# An antibody Fv against a DUF736 domain-containing protein

The binder covers a patch of strands and adjoining loops on a DUF736 domain-containing protein from Pseudomonadota. This surface combines acidic loops with exposed lysines and a nonpolar area of phenylalanine, proline and valine.

Target sequence: MKIGQIVKTANGFEGTLHTLTVKASLQLVPTESDNEKAPGFRVMADGIEIGAAWEKTSKADKPYLSVKLDDPAFPAPVYAVASVPADGEASDLRFERQKKKKED

Starting Fv: VH: QVQLVQSGAEVKKPGSSVKVSCKASGGSFSDHAYHWVRQAPGQGLEWIGRINPIYGTTNYNQKFKGRATITADKSTSTAYMELSSLRSEDTAVYYCARGASPVPRLIKYWGQGTLVTVSS VL: QIQLTQSPSSLSASVGDRVTITCSASSSNLFVYWYQQKPGKAPKAWIYYDWVLFSGVPSRFSGSGSGTDYTLTISSLQPEDFATYYCQQSDSGPSTFGGGTKVEIK

Computed backbone of the complex, before any changes:
Amino acid sequence: MKIGQIVKTANGFEGTLHTLTVKASLQLVPTESDNEKAPGFRVMADGIEIGAAWEKTSKADKPYLSVKLDDPAFPAPVYAVASVPADGEASDLRFERQKKKKED
Amino acid sequence: QVQLVQSGAEVKKPGSSVKVSCKASGGSFSDHAYHWVRQAPGQGLEWIGRINPIYGTTNYNQKFKGRATITADKSTSTAYMELSSLRSEDTAVYYCARGASPVPRLIKYWGQGTLVTVSS
Amino acid sequence: QIQLTQSPSSLSASVGDRVTITCSASSSNLFVYWYQQKPGKAPKAWIYYDWVLFSGVPSRFSGSGSGTDYTLTISSLQPEDFATYYCQQSDSGPSTFGGGTKVEIK
């Protein structure tokens, strides 16, 4: 399910988040940390940090972004993926539904 | 700290093969791509290929198609590159290198290099 | 397989000069990565995602790029900046390096 788009820009990745209840501009800003455990990007929505993103490599050796959005107004974190967009192209930001393991 | 330690220098005759090893330490071996890059004396960098150790997925520079074989042994945290049908033009320093997390396609960590000399 | 053409292949410059190195790709829509290499040493990661400086890289370095054209700029050349610089793409299929640009003392 598409919940937005991401494009390459001079300052990282920019895009949109558009769900039934949320409409925002997104910015994925590269981190300056060399820490291997840290995400590669901070995710900003309308200037407010709401999450993080990681660049990963698929089984087919293709790069993609794994995005976690966790605003206090969300009932649960939103997880999404997008192919790494090339300059001038948009990539769909697609929601990933998470199956619950068990009730606590 | 990440370290990549390569096997020692080799002198080879034309037509033979060489296999260079690269022992990784200081991180999770399987979570990163391993690249092989060579540099002939006085020349630029030339990418040979890479492997993803989890999936065994490889990609090769078209120039080395059929001659280069890149493998990984997760149990020893060691990547290998074998180059066959050697020619004098293959004389170079061969580097193994590891991608970086969180920027996995960036080559960040480099081994010390292995000089391979091909001469009759 | 994507080709990267660096220009110039070498240049001579004085301390304090502004230096610009270009990298032209045979295909658009790439991220370009830059490496610095000094004689006898392995390359060092320098710039990633076209413009992001790697940790410890001086702010006199900058990168830019769009379409097929990518640049590395040194605003005021310092003695430690004399080296060979390589661009690389790794976005599609096999990775490739540019031919390198050697920056020498005039």

Binder residues are marked heavy or light, and all others belong to the target. Numbering is sequential along each chain. At the start, the heavy chain faces the loops bearing Asp34, Glu36 and Asp61, while the light chain lies over Lys8, Phe13, Pro30 and Phe41.

All structures and binding changes here are computational predictions, not experimental observations. Each mutant is made from the best design so far, called the reference, and compared with it.

## 1. Heavy Pro104 to Met, light Phe54 to Leu

Heavy Pro104, in CDR-H3, rests against Glu55 and Lys56, while light Phe54, in CDR-L2, grazes Asp34. The pair is a predicted loser by a wide margin. No reliable pose emerges to explain why, although losing proline's rigidity may unsettle the loop. The starting design remains the reference.

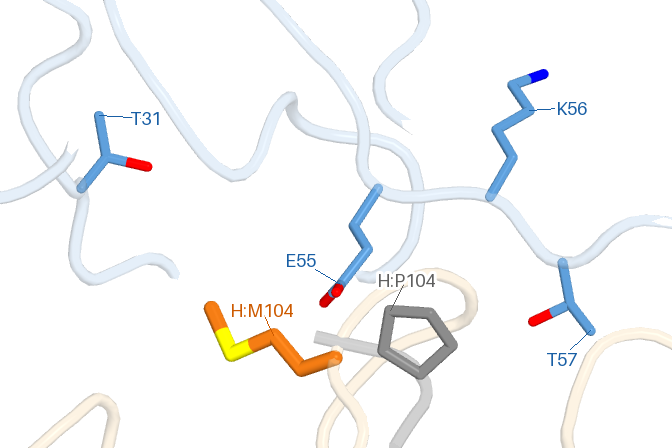
Heavy Pro104 to Met near target Glu55, Lys56 and Thr57, with the old side chain gray, the new one orange and target residues blue. Here and below, any dashes link polar atoms that lie close in one sampled model; a bond that most other predictions lack is treated as absent in the text.

## 2. Heavy Thr57 to Tyr, light Trp51 to Gln

Heavy Thr57, in CDR-H2, hydrogen-bonds to the Lys59 backbone and touches Asp61. Light Trp51, in CDR-L2, bonds to the Ala10 backbone and covers Ala10, Asn11, Gly12 and Pro30. With these mutations, the binder is predicted to bind much less tightly, and neither is kept. Its placement is uncertain, so crowding by tyrosine or loss of the indole surface can only be suspected.

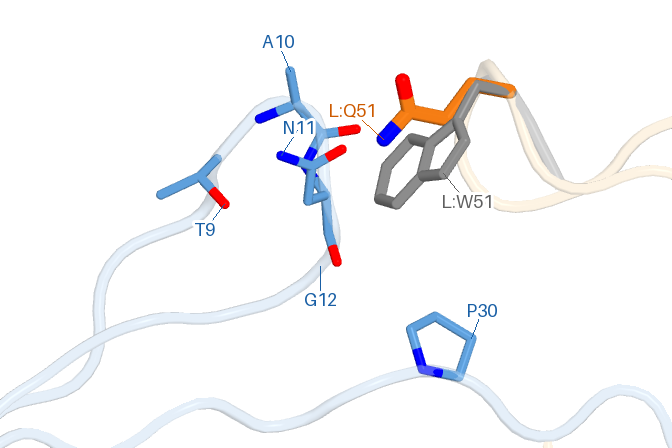
Light Trp51 to Gln, laid onto the reference pose near target Ala10, Asn11, Gly12 and Pro30.

## 3. Heavy His32 to Asn, light Trp51 to Leu

Heavy His32, in CDR-H1, only brushes Glu36, whereas light Trp51 spans the Ala10 loop and Pro30. Introduced into the reference, these mutations produce a computed loss in binding and are dropped. No dependable structure shows the cause. Leucine stays nonpolar but may be a poor substitute for a flat ring that can donate a hydrogen bond.

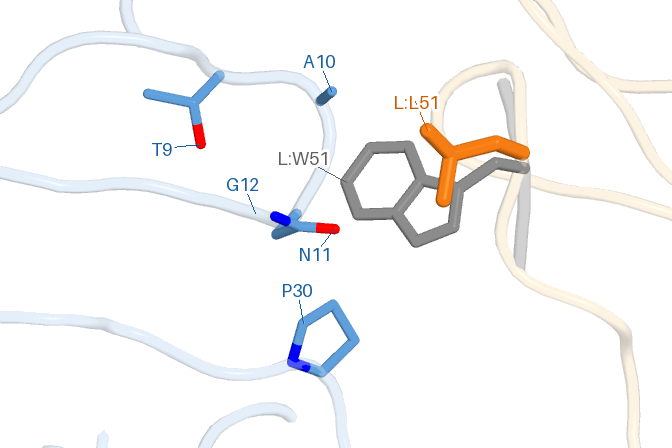
Light Trp51 to Leu, laid onto the reference pose near target Ala10, Asn11 and Pro30.

## 4. Light Leu30 to Thr

Light Leu30, in CDR-L1, hydrogen-bonds to Lys8 through its own backbone. For this mutant, predicted association is favored over the reference. Threonine keeps that bond, fits against Val84 and adds a hydrogen bond to the Pro85 backbone. A short hydroxyl-bearing side chain probably suits a site where nonpolar surface adjoins exposed backbone. The mutant becomes the reference.

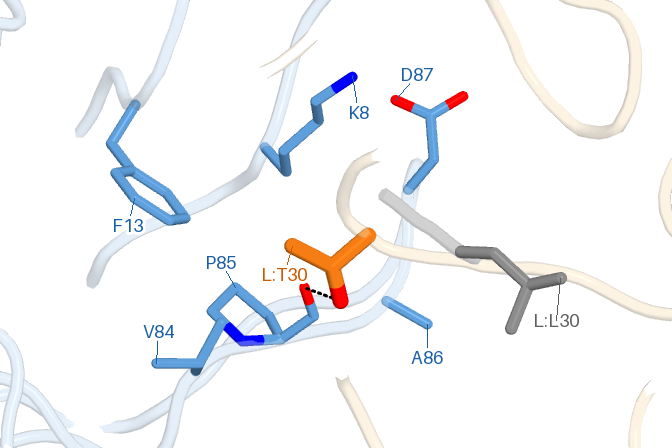
Light Leu30 to Thr among target Lys8, Val84 and Pro85.

## 5. Heavy Pro102 to Lys, light Tyr49 to Lys

Heavy Pro102, in CDR-H3, now touches Glu36. Light Tyr49, in CDR-L2, lies against Pro30 and Phe41 and hydrogen-bonds to Glu55. Predicted binding is down, so the reference stands.

Heavy Lys102 bonds to Thr31 and the Ser33 backbone. Light Lys49 forms a salt bridge with Glu55 but gives up the ring's packing. That loss may outweigh the new polar contacts, though neither mutation is tested alone.

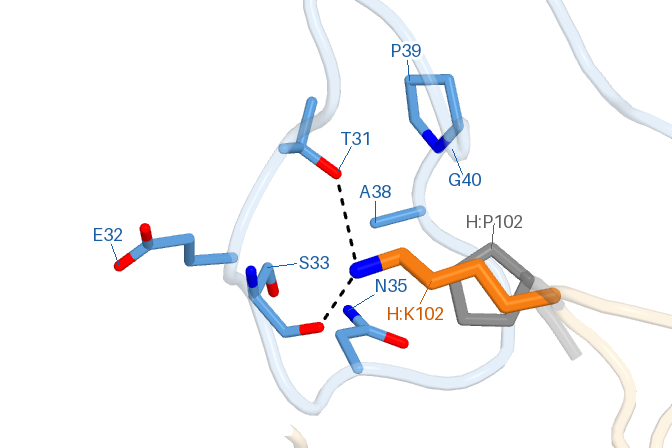
Heavy Pro102 to Lys near target Thr31, Ser33, Ala38 and Gly40.

## 6. Heavy Ser101 to Trp, heavy Pro104 to Arg

Within CDR-H3, heavy Ser101 sits against Glu36 and heavy Pro104 against Glu55. Modeling suggests that the mutations greatly loosen binding, and both are discarded. The complex has no trustworthy pose, but such large side chains may be hard to accommodate in this closely held loop.

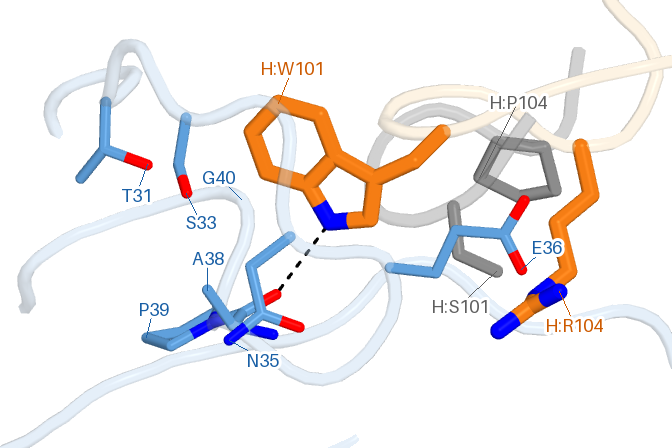
Heavy Ser101 to Trp and heavy Pro104 to Arg, with target Ser33, Asn35, Glu36 and Ala38.

## 7. Heavy Pro104 to Ile, light Trp51 to Tyr

In the reference, heavy Pro104 contacts Glu55 and light Trp51 contacts Pro30. This combination is a predicted loser by a large margin and is not kept. The binder cannot be placed reliably. Every mutant lacking heavy Pro104 has fared badly, which suggests a structural role for the proline, but each carries a second mutation.

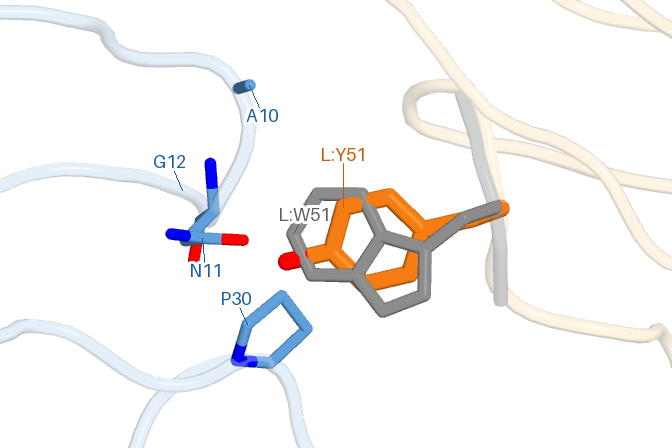
Light Trp51 to Tyr, laid onto the reference pose near target Asn11 and Pro30.

## 8. Heavy Asn52 to Gln, heavy Pro102 to Tyr

Heavy Asn52, in CDR-H2, makes no lasting target contact, and heavy Pro102 touches Glu36. With these mutations, the binder is expected to bind more tightly, and both enter the reference.

Heavy Gln52 reaches target Thr57 and bonds to the Ser58 backbone, while heavy Tyr102 lies along Glu32 and Ser33. Nearby, heavy Ser28 and heavy His32 bond to Glu36 as heavy Tyr109 lets go, and heavy Lys108 pairs with Asp34. Greater reach at either mutated position could explain the gain.

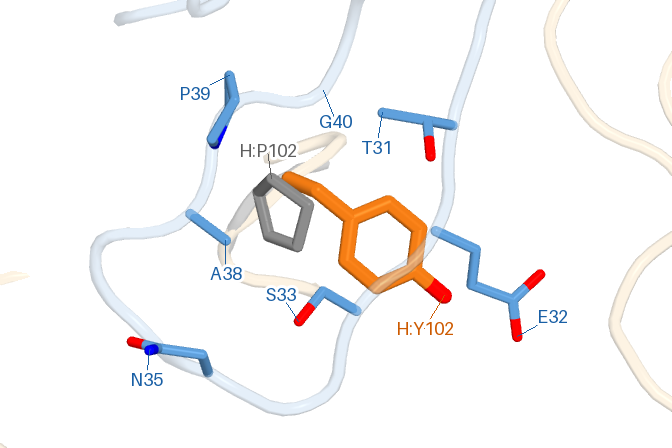
Heavy Pro102 to Tyr beside target Thr31, Glu32 and Ser33.

## 9. Heavy Arg105 to Gln, light Trp51 to Tyr

Heavy Arg105, in CDR-H3, forms a salt bridge with Glu55 and leans on Pro63. Light Trp51 covers Asn11 and Pro30. Together the mutations produce a predicted loss in binding, leaving the reference unchanged. Light Tyr51 preserves the packing and bonds to the Asn11 backbone, whereas heavy Gln105 hardly reaches the target. Removing the arginine therefore seems the likelier cause.

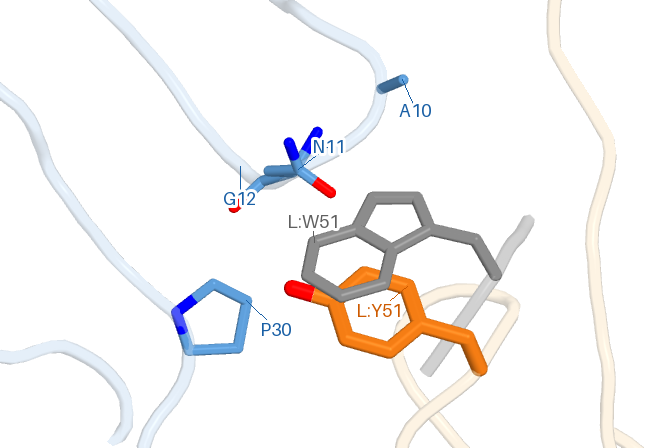
Light Trp51 to Tyr beside target Ala10, Asn11 and Pro30.

## 10. Heavy Arg98 to His

Heavy Arg98, at the base of CDR-H3, forms a salt bridge with Glu36. For this mutant, computed association is strongly disfavored, so arginine stays. Histidine finds no stable target contact, and the bonds from heavy Ser28 and heavy His32 to Glu36 also vanish, although heavy Ser101 gains one. Histidine is probably too short, and too seldom charged, to anchor this carboxylate.

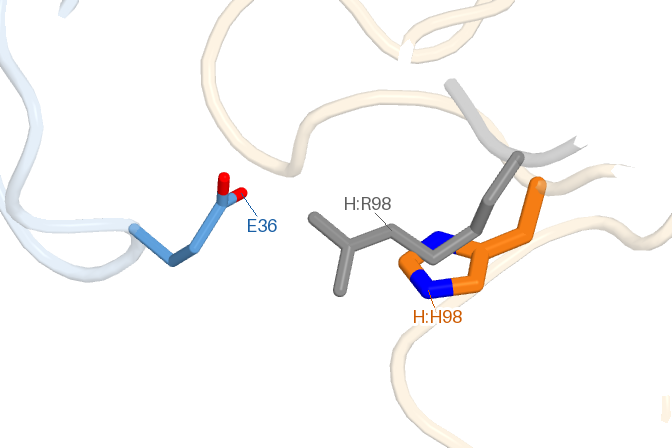
Heavy Arg98 to His with target Glu36.

## 11. Heavy Gln52 to Leu

Heavy Gln52 touches target Thr57 and bonds to the Ser58 backbone. Leucine is a predicted winner and joins the reference. It gives up the hydrogen bond but nestles against both target Thr57 and Asp61, while heavy Ser28 gains a bond to Glu36. Nonpolar packing may be worth more here than a bond that requires stripping water from an amide.

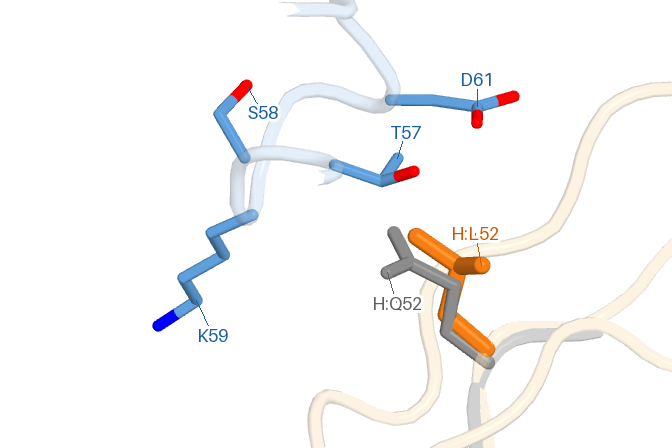
Heavy Gln52 to Leu among target Thr57, Ser58 and Asp61.

## 12. Heavy Tyr102 to Asn, heavy Arg105 to Tyr

Heavy Tyr102 lies on Glu32 and Ser33, and heavy Arg105 engages Glu55 and Pro63. With both replaced, the binder is predicted to bind about as tightly, and the reference is retained.

Heavy Asn102 touches Glu36 and bonds to the Ala38 backbone. Heavy Tyr105 covers target Thr57 and Pro63 and hydrogen-bonds to Asp61. These contacts may offset the lost salt bridges from heavy Arg105 to Glu55 and heavy Lys108 to Asp34.

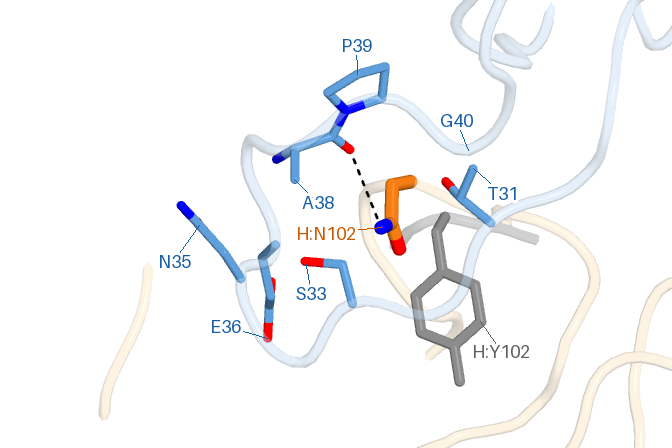
Heavy Tyr102 to Asn near target Ser33, Glu36 and Ala38.

## 13. Heavy Lys108 to Thr, light Tyr48 to Glu

Heavy Lys108, in CDR-H3, pairs with Asp34, and the framework residue light Tyr48 skims Thr31 and Glu32. Introduced into the reference, these mutations produce a large predicted loss and are dropped. No clear pose is available, but removing a positive charge while adding a negative one plausibly works against this acidic loop.

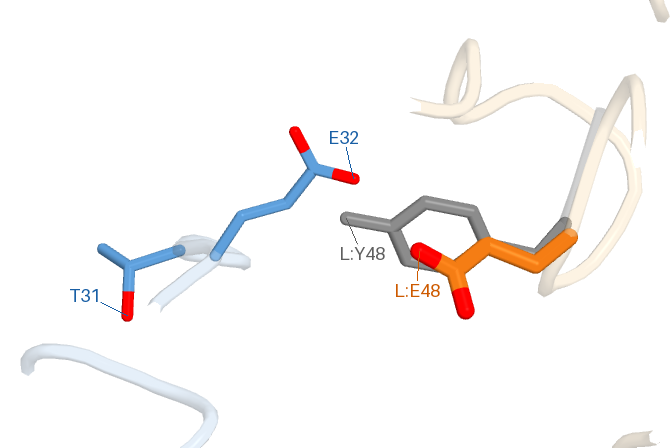
Light Tyr48 to Glu, laid onto the reference pose near target Thr31 and Glu32.

## 14. Heavy Ser101 to Thr, heavy Arg105 to Ser

Heavy Ser101 touches Glu36, while heavy Arg105 pairs with Glu55 and rests on Pro63. Modeled association is strongly disfavored relative to the reference, which stands. Heavy Thr101 hydrogen-bonds to Glu36 and heavy Ser105 to Glu55, but the salt bridge and Pro63 packing disappear. Light Asp91 also ends up close to Glu55, so repulsion may compound the loss.

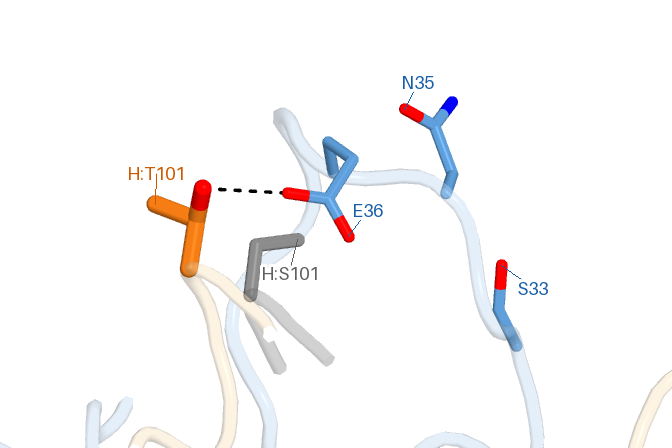
Heavy Ser101 to Thr beside target Ser33, Asn35 and Glu36.

## 15. Light Ser28 to Gln

Light Ser28, in CDR-L1, makes only glancing contact with Ala86 and Asp87. Computed binding is down against the reference, so serine stays. Glutamine merely grazes Asp87, and light Asn29 loses its backbone bond to that residue. Light Thr30 trades Val84 and Pro85 for Ala86. The larger side chain probably acts indirectly, by shifting its neighbors.

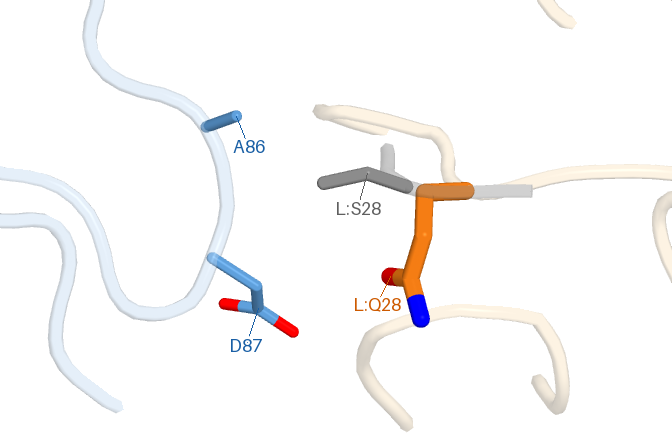
Light Ser28 to Gln near target Ala86 and Asp87.

## 16. Heavy Tyr102 to Asn, light Trp51 to Tyr

Heavy Tyr102 contacts Glu32 and Ser33, and light Trp51 contacts Asn11 and Pro30. The modeled complex suggests that the pair tightens binding, and both are kept.

Heavy Asn102 bonds to the backbones of Asn35 and Ala38, while light Tyr51 retains the packing and bonds to the Asn11 backbone. Glu36 exchanges hydrogen bonds from heavy Ser28 and heavy His32 for bonds from heavy Ser101 and heavy Tyr109, and draws heavy Lys108 away from Asp34. Better backbone recognition may explain the gain, but neither mutation is isolated.

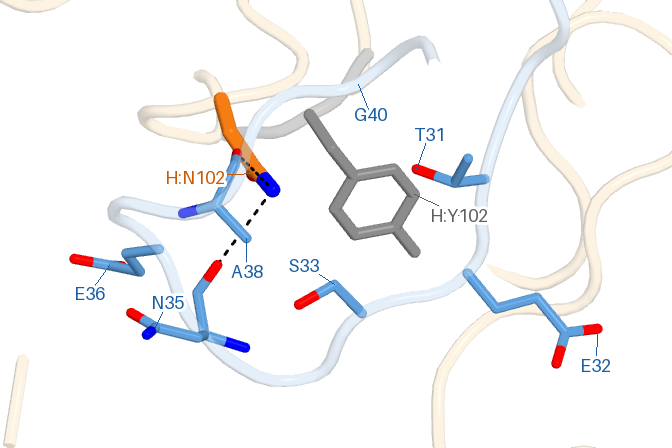
Heavy Tyr102 to Asn among target Asn35, Glu36 and Ala38.

## What the target asks of a binder

Mutant 16 is the best design overall, with predicted binding far better than at the start. It carries heavy Leu52, heavy Asn102, light Thr30 and light Tyr51.

Final Fv: VH: QVQLVQSGAEVKKPGSSVKVSCKASGGSFSDHAYHWVRQAPGQGLEWIGRILPIYGTTNYNQKFKGRATITADKSTSTAYMELSSLRSEDTAVYYCARGASNVPRLIKYWGQGTLVTVSS VL: QIQLTQSPSSLSASVGDRVTITCSASSSNTFVYWYQQKPGKAPKAWIYYDYVLFSGVPSRFSGSGSGTDYTLTISSLQPEDFATYYCQQSDSGPSTFGGGTKVEIK

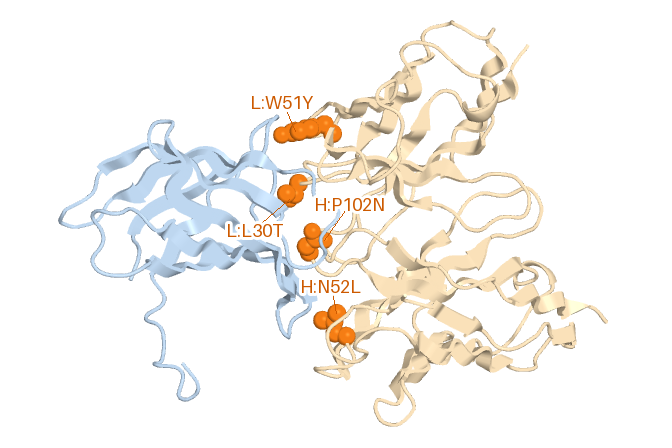
The final complex, with the target pale blue, the binder pale orange and side chains that differ from the start as orange spheres.

The predictions favor positive charges and hydrogen-bond donors facing the acidic loops. Glu36 calls for arginine at heavy 98, supported by heavy Ser101, Lys108 and Tyr109, with heavy Asn102 bonding to nearby backbone. Asp61 is held by heavy Arg50, Asn59 and Arg105, and nonpolar leucine at heavy 52 fits beside it.

On the light chain, the predictions favor aromatic rings at positions 31, 49 and 51 over the target's Phe13, Pro30 and Phe41. Light Asp50 pairs with Lys8, and the small, polar light Thr30 suits Val84 and Pro85.

They disfavor replacing heavy Arg98 with histidine and enlarging light Ser28 to glutamine. Paired mutations also caution, less conclusively, against replacing heavy Pro104, shortening heavy Arg105, removing the rings at light 49 or 51, and making the binder more negative near Glu32 and Asp34. New polar contacts are most promising when they preserve the packing and charge pairs around them.